Client: The target is nicotinamide N-methyltransferase: MESGFTSKDEYLRHFNPRDYLEKYYNFGSKPSAENQILKHLLKNLFKIFCLGGVKGDLLIDIGSGPTIYQLLSACESFKEIIATDYTDQNLQELEKWLRKEPGAFDWSPVVTYVCDLEGNRVKGPEKEEKLRRAVRQEPGQPAQARGLPGGRGRAEEQ

The starting minibinder is: VETLELDFPPRSKGKKYKLTLEYEPDEEENEFKILKIRFSDDDEEEAYEFSKVVKANKGGKISLLLFKDEDGNFHLTPPDGGFVLLSQ

Predicted structure:
């Protein structure tokens, strides 16, 4: 029935969130297609949450991966954000940043860019703290479903 | 049809939430179609039917942001652009 999914678990075991972050989210060093795409996404998120006037009590991020960029503008609109993902490795990498652990990925260039979009009412360090206060990760993150099949466990031949 | 079920136990005095997504994977297109979202808290359950195709992007996976606005409407929104941050 799910003939491809045995290799899914094996593939996810070898996935390295830090290599992924360094490859695609090394923001602000040199112009790149990845940086342009990220800027586009950040502008769209700013439009949705800040310019769109959206607000509420709860936002759930289904499939957060190890990244926080998708949440930076949202934390201005929602009191609580639940980050979920189907792999322990992604959640562990995200947790490093939330806890300010040594070796956590440096999101500050991305945070600065978002603060600039938002008119610098809040500076980078304050924005990071606001996000850290809004994001919750519960013991036993939603493990029943293993996340959305977007990461299907296969090596993606990019 | 497959089902993704997320249980969110309460933190301290917080509410308990349950989120269920029914979806159809399309492995050939690396996509899935979300058919139904069921969201509940302690006392209420809401169900929404969709027919929304979401592209699963390799390596630059785009999160799906679910939230309820002030008018009570649910939004399920990728960060959009549809593209991965990877080269294609």
């Amino acid at each position: 029935m799910e003939s491809g999914f045995t290799s899914k678990d094996e593939y996810l075991r070898h996935f390295n969130p830090r290599d992924y972050l360094e490859k695609y989210y090394n923001f602000g060093s040199k112009p790149s297609a990845e940086n342009q795409i990220l800027k586009h996404l950040l502008k769209n998120l700013f439009k949705i949450f800040c310019l769109g006037g959206v607000k509420g009590d709860l936002l759930i991020d289904i499939g957060s991966g190890p990244t926080i960029y998708q949440l930076l503008s949202a934390c201005e609109s929602f009191k609580e954000i639940i980050a979920t993902d189907y792999t322990d490795q992604n959640l562990q990498e995200l947790e490093k940043w939330l806890r300010k652990e040594p070796g956590a990925f440096d999101w500050s260039p991305v945070v600065t860019y978002v603060c600039d979009l938002e008119g610098n009412r809040v500076k980078g360090p304050e924005k990071e703290e606001k996000l850290r206060r809004a994001v919750r990760q519960e013991p036993g993150q939603p493990a029943q479903a293993r996340g959305l099949p977007g990461g299907r466990g296969r090596a993606e031949e990019q | 049809v497959e089902t993704l079920e997320l249980d969110f136990p309460p933190r301290s005095k917080g509410k308990k939430y349950k989120l269920t997504l029914e979806y159809e994977p399309d492995e050939e297109e690396n996509e899935f179609k979300i058919l139904k979202i069921r969201f509940s808290d302690d006392d209420e359950e809401e169900a929404y039917e969709f027919s929304k195709v979401v592209k699963a992007n390799k390596g630059g996976k785009i999160s799906l942001l679910l939230f309820k606005d002030e008018d009570g409407n649910f939004h399920l929104t990728p960060p959009d652009g549809g593209f991965v941050l990877l080269s294609q």

Consultant: All structures and outcomes here are computed predictions, with no measurements behind them.

Client: Binder R11 lies against target R136, a like charge, and forms a salt bridge with E138. With R11H, does the binder hold on any differently?

Consultant: Yes, its predicted grip weakens. The binder shifts, and H11 rests on target E80 and I82. Histidine is shorter and mostly uncharged, so losing the salt bridge probably outweighs any relief from repulsion. The start remains the reference, our best design so far.

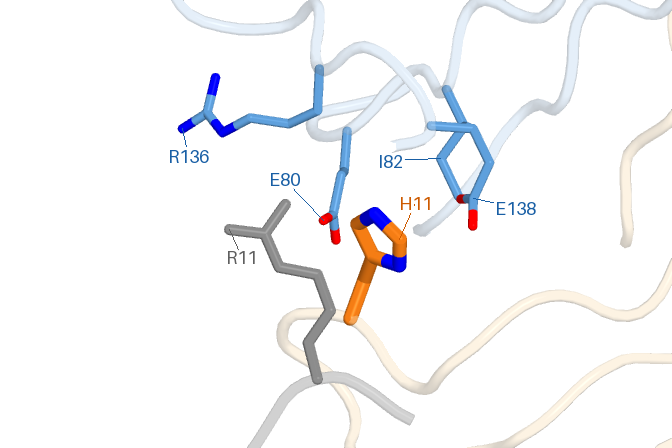
R11H near target E80, I82, R136 and E138, with the old side chain gray, the new one orange and target residues blue. These views use one predicted model apiece and draw its polar contacts as dashes; the text counts only contacts that most of the models share.

Client: Binder A56 touches target G150 from a loop. Is A56T an improvement?

Consultant: No, predicted binding is about the same. T56 finds no lasting partner, and the pose moves, trading contacts with target L148, P149 and D61 for a hydrogen bond to the G63 backbone. These may roughly cancel. We keep alanine.

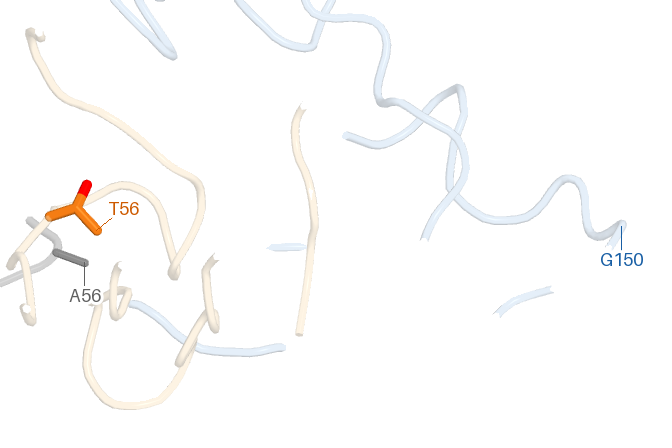
A56T beside target G150.

Client: Binder E5 grazes target Q144 and A145, F8 sits on I60, I82 and T84, L64 pairs backbones with I62, and S87 has no regular partner. Is E5W+F8R+L64M+S87Q beneficial, detrimental or neutral?

Consultant: Strongly detrimental in the prediction, with no reliable placement for the binder. Arginine seems ill suited to the greasy patch under F8, but the changes came together, so none can be singled out.

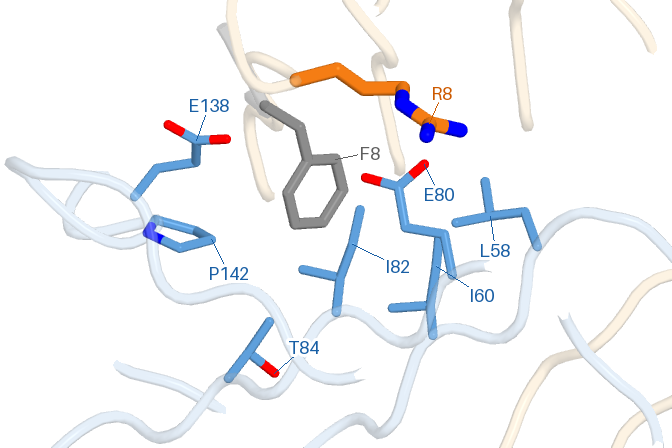
F8R on the earlier pose, near target I60, I82 and T84.

Client: How would you classify S87V alone, at that same unengaged loop position?

Consultant: As severely detrimental to predicted affinity, again without a trustworthy pose. The contacts don't explain it. It also warns against blaming F8R for the previous design, which replaced S87 too.

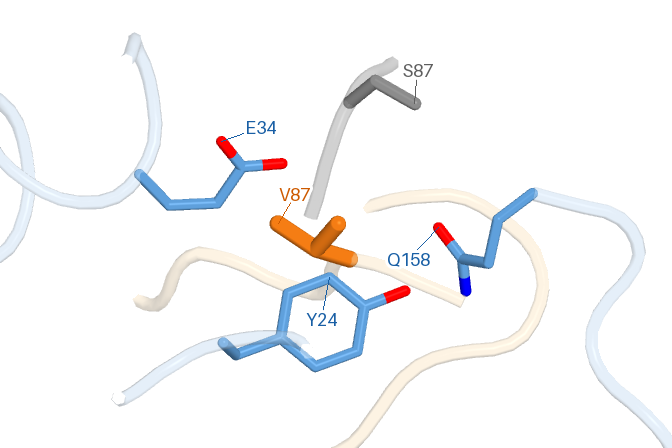
S87V on the earlier pose, with target Y24, E34 and Q158.

Client: Binder E70, in a loop, leans on target K55. Does E70W alter the hold?

Consultant: Yes, it is predicted to hold far better. The pose adjusts, and W70 covers target K55 and G56, makes a backbone hydrogen bond with K55 and hydrogen-bonds to D57. The broad ring likely suits this loop, and an acid near D57 is gone. Binder K61 and I62 also reach target Y86. This becomes the reference.

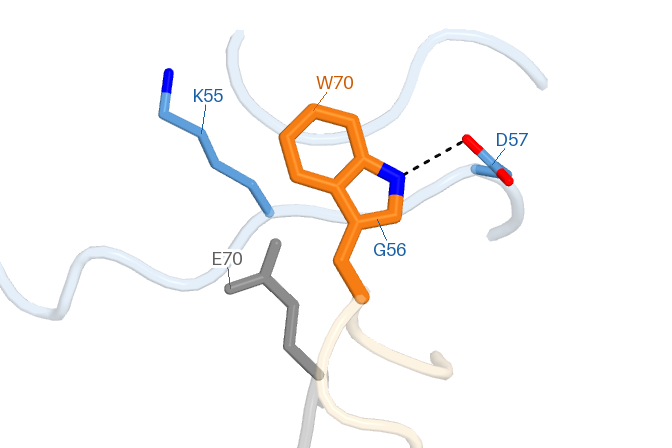
E70W with target K55, G56 and D57.

Client: Binder N30 brushes target K8, K58 touches Y11, I62 hydrogen-bonds through its backbone to Y86, and D69 skims V54 through G56. Does N30H+K58Y+I62T+D69Q improve binding?

Consultant: No, a large predicted regression. H30 meets target Y11, Y58 meets K8 and Y11, and Q69 meets V54, while T62 only grazes I62 and G63. The shifted binder loses its hold on target Y86 and the salt bridge to E138, which may matter more than those gains.

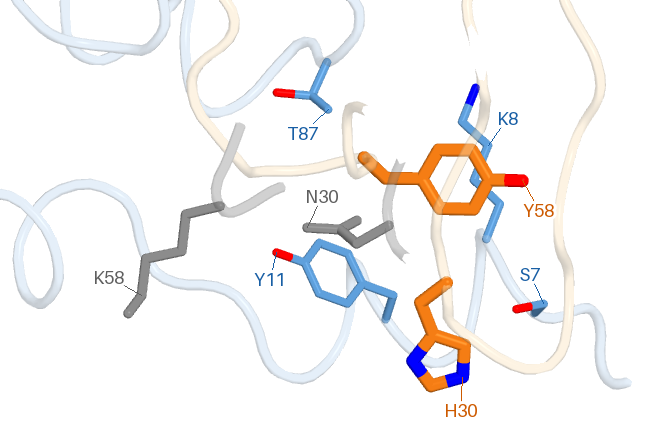
K58Y and N30H near target K8 and Y11.

Client: Binder L6, L19 and L66 all contact target I62. L19 also touches I60, L66 pairs backbones with I60, and F83 brushes I48. Which label fits L6M+L19Q+L66Y+F83I?

Consultant: Detrimental, and heavily so: the prediction yields no dependable complex. Polar glutamine and bulky tyrosine could disrupt the leucine cluster over the target's strand, though neither is tested alone.

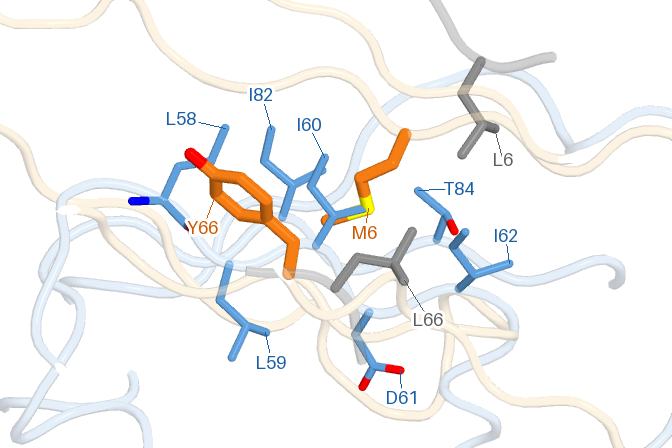
L66Y and L6M on the earlier pose, near target I60 and I62.

Client: Binder F39 rests on target L58, with K58, L66 and D69 placed as before. Is F39I+K58D+L66I+D69E enhancing, neutral or detrimental?

Consultant: Sharply detrimental to computed affinity, with the binding position left uncertain. Reshaping F39 and L66 might spoil the hydrophobic fit, but the cause is unresolved. The E70W design stays the reference.

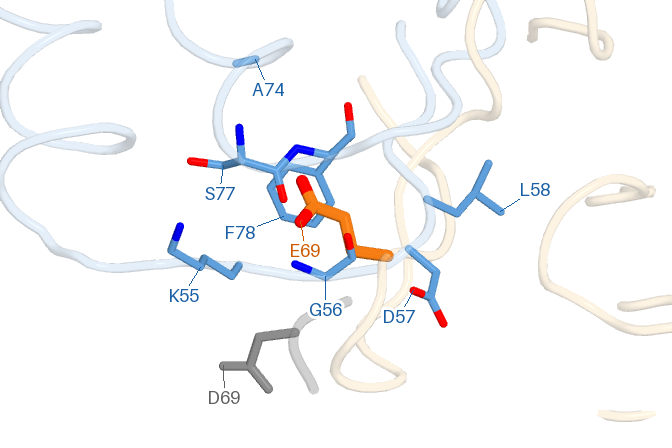
D69E on the earlier pose, near target K55, G56 and D57.

Client: Binder G60 makes no consistent contact. Does G60R affect the grip?

Consultant: Yes, the modelled grip loosens. R60 reaches target Y24 and I37, hydrogen-bonds to Y25 and forms a salt bridge with E34. But the binder moves and loses contacts with target Y86 and L58. Glycine may allow a loop shape that is worth more than the new interactions.

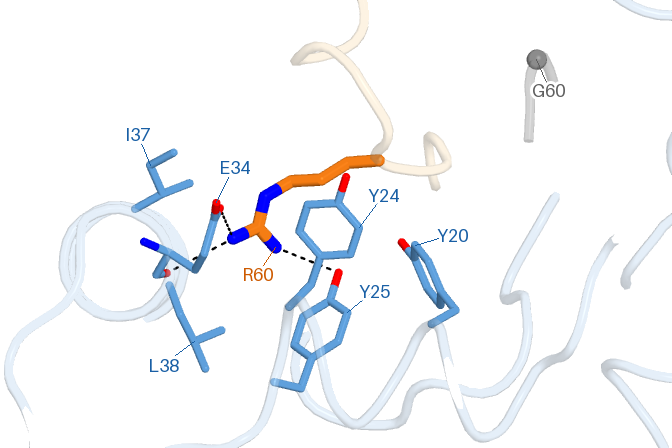
G60R among target Y24, Y25, E34 and I37.

Client: Binder P9 grazes target E138, Y48 has no stable partner, K58 touches Y11, and T77 brushes I48. Is P9T+Y48F+K58E+T77I an improvement?

Consultant: Yes, a predicted improvement, and our new reference. T9 makes a backbone hydrogen bond to target E138, plausibly using the amide hydrogen that proline lacks. E58 lies on target Y20 and bonds backbone to backbone with G151. I77 brings a hydrophobic side chain to target I48 and F49, and its backbone bonds to R152. F48 remains unengaged, and binder R11 gives up its salt bridge. The credit belongs to the set.

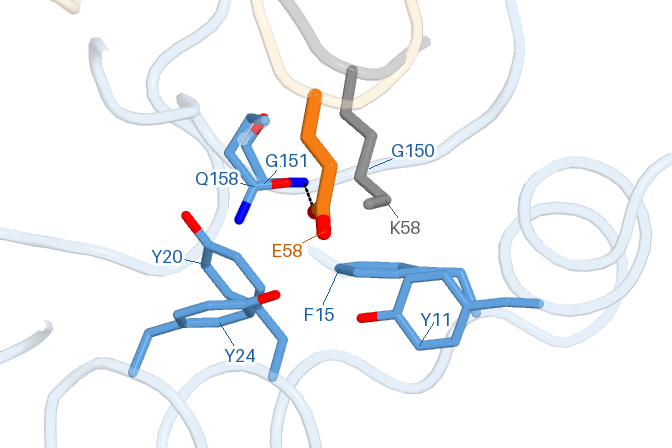
K58E with target Y11, Y20 and G151.

Client: Binder E27 now has a salt bridge with target R146. What label does E27A get?

Consultant: Detrimental, by the prediction. Alanine makes no lasting contact, and the hydrogen bonds to target E138 and Q144 from binder T9 and Y23 also disappear. The charge pair probably helps steady this long target loop, so E27 stays.

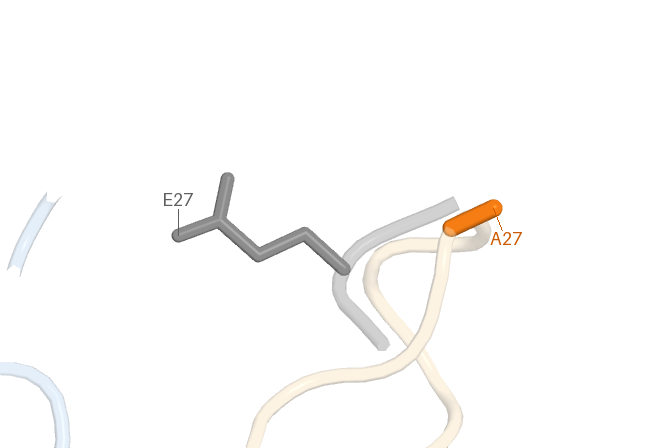
A close-up of E27A.

Client: Binder R11 sits by target R136 and bonds through its backbone to E80. L65 contacts target F49, L59, D61 and Q70, L66 pairs with I60, and F67 nestles among F49, V54, L59 and F78. How do you classify R11D+L65Q+L66F+F67Q?

Consultant: Very detrimental to predicted affinity, and no convincing pose emerges. Glutamines at 65 and 67 would put polar groups into a largely hydrophobic patch, a plausible cause, though the other changes may contribute.

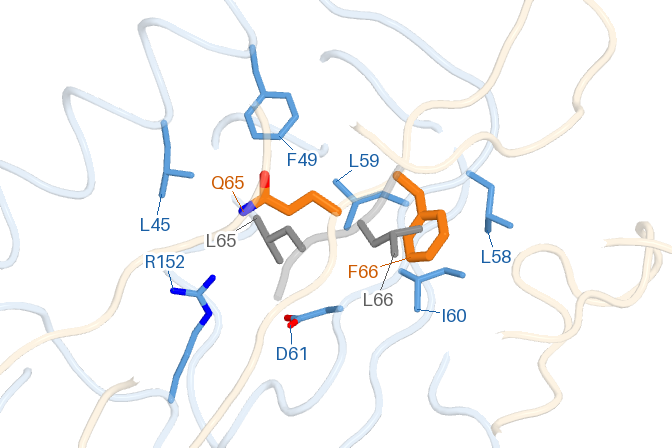
L65Q and L66F on the earlier pose, near target F49, L59, I60 and D61.

Client: Binder E5 pairs backbones with target A143, D7 skims E138, P10 lies on L58 and I82, and P79 touches R152. Does E5V+D7A+P10Y+P79W hold on differently?

Consultant: Yes, far more weakly in the model. None of the new residues keeps a steady contact, and in the altered pose binder E2 and L4 lose partners too. Replacing prolines with large aromatics may distort the loops and dislodge the first strand.

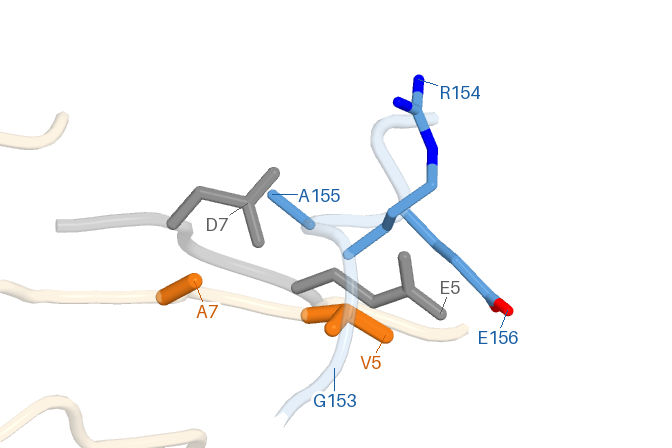
E5V and D7A, with target G153, R154, A155 and E156.

Client: Does D7E alone, at that light contact with target E138, improve things?

Consultant: No, predicted binding is neither better nor worse. E7 just brushes target G140 instead. Acid length seems to matter little at this marginal spot, and we keep D7.

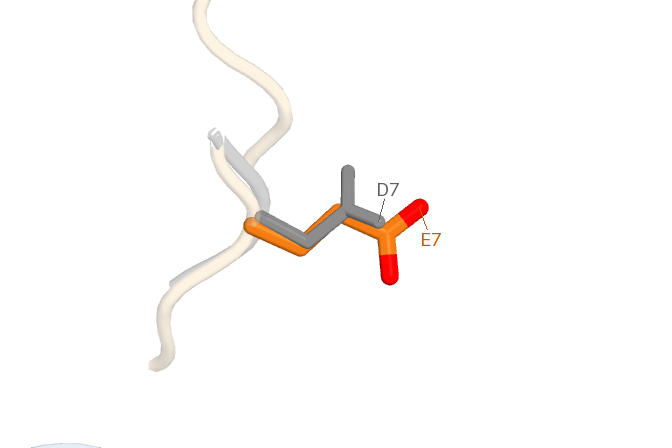
A close-up of D7E.

Client: Binder W70 covers target K55 and G56 and hydrogen-bonds to K55 and D57. Is W70D beneficial, detrimental or neutral?

Consultant: Detrimental, as computed. D70 hardly reaches target K55 and G56, the hydrogen bonds go, and the binder shifts. As with the original glutamate, an acid seems a poorer match here than tryptophan.

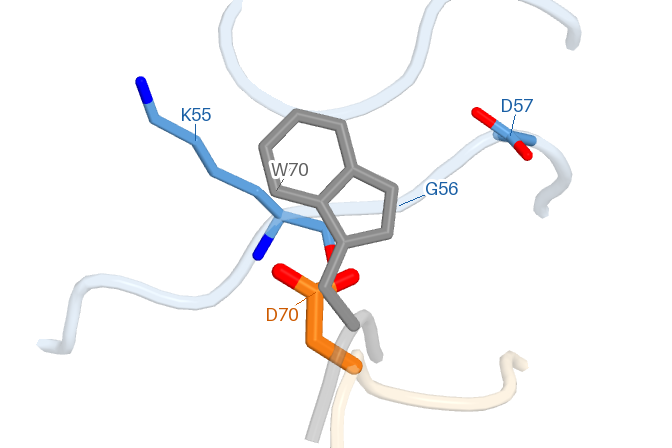
W70D with target K55, G56 and D57.

Client: Which design is best overall?

Consultant: The one carrying P9T+Y48F+K58E+E70W+T77I, predicted to bind far better than the start, with a confidently modelled interface: VETLELDFTPRSKGKKYKLTLEYEPDEEENEFKILKIRFSDDDEEEAFEFSKVVKANEGGKISLLLFKDWDGNFHLIPPDGGFVLLSQ

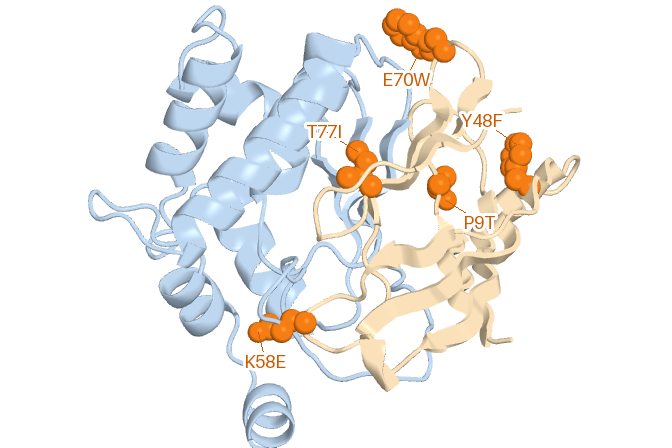
The final complex, with the target pale blue, the binder pale orange and side chains that differ from the start as orange spheres.

Client: What does this target want from a binder?

Consultant: The predictions favor a strand whose backbone, at binder L64 and L66, pairs with target I62 and I60, flanked by hydrophobic side chains. Binder L4, L6, F8, P10 and L19 cover the face around target I60, I62, I82 and T84, while L65, F67 and I77 cover the patch around F49. Support for these comes from contacts and grouped changes.

Single changes argue more directly for tryptophan at binder position 70, against target K55 through D57, and glutamate at 27, opposite target R146. They also favor keeping binder R11, G60 and, for unclear reasons, S87. Positions 7 and 56 tolerate the modest changes tried.

The predictions discourage acids at 70 and, less certainly, polar or bulkier replacements in the hydrophobic patches. New contacts offer little if the binder must abandon established ones to make them.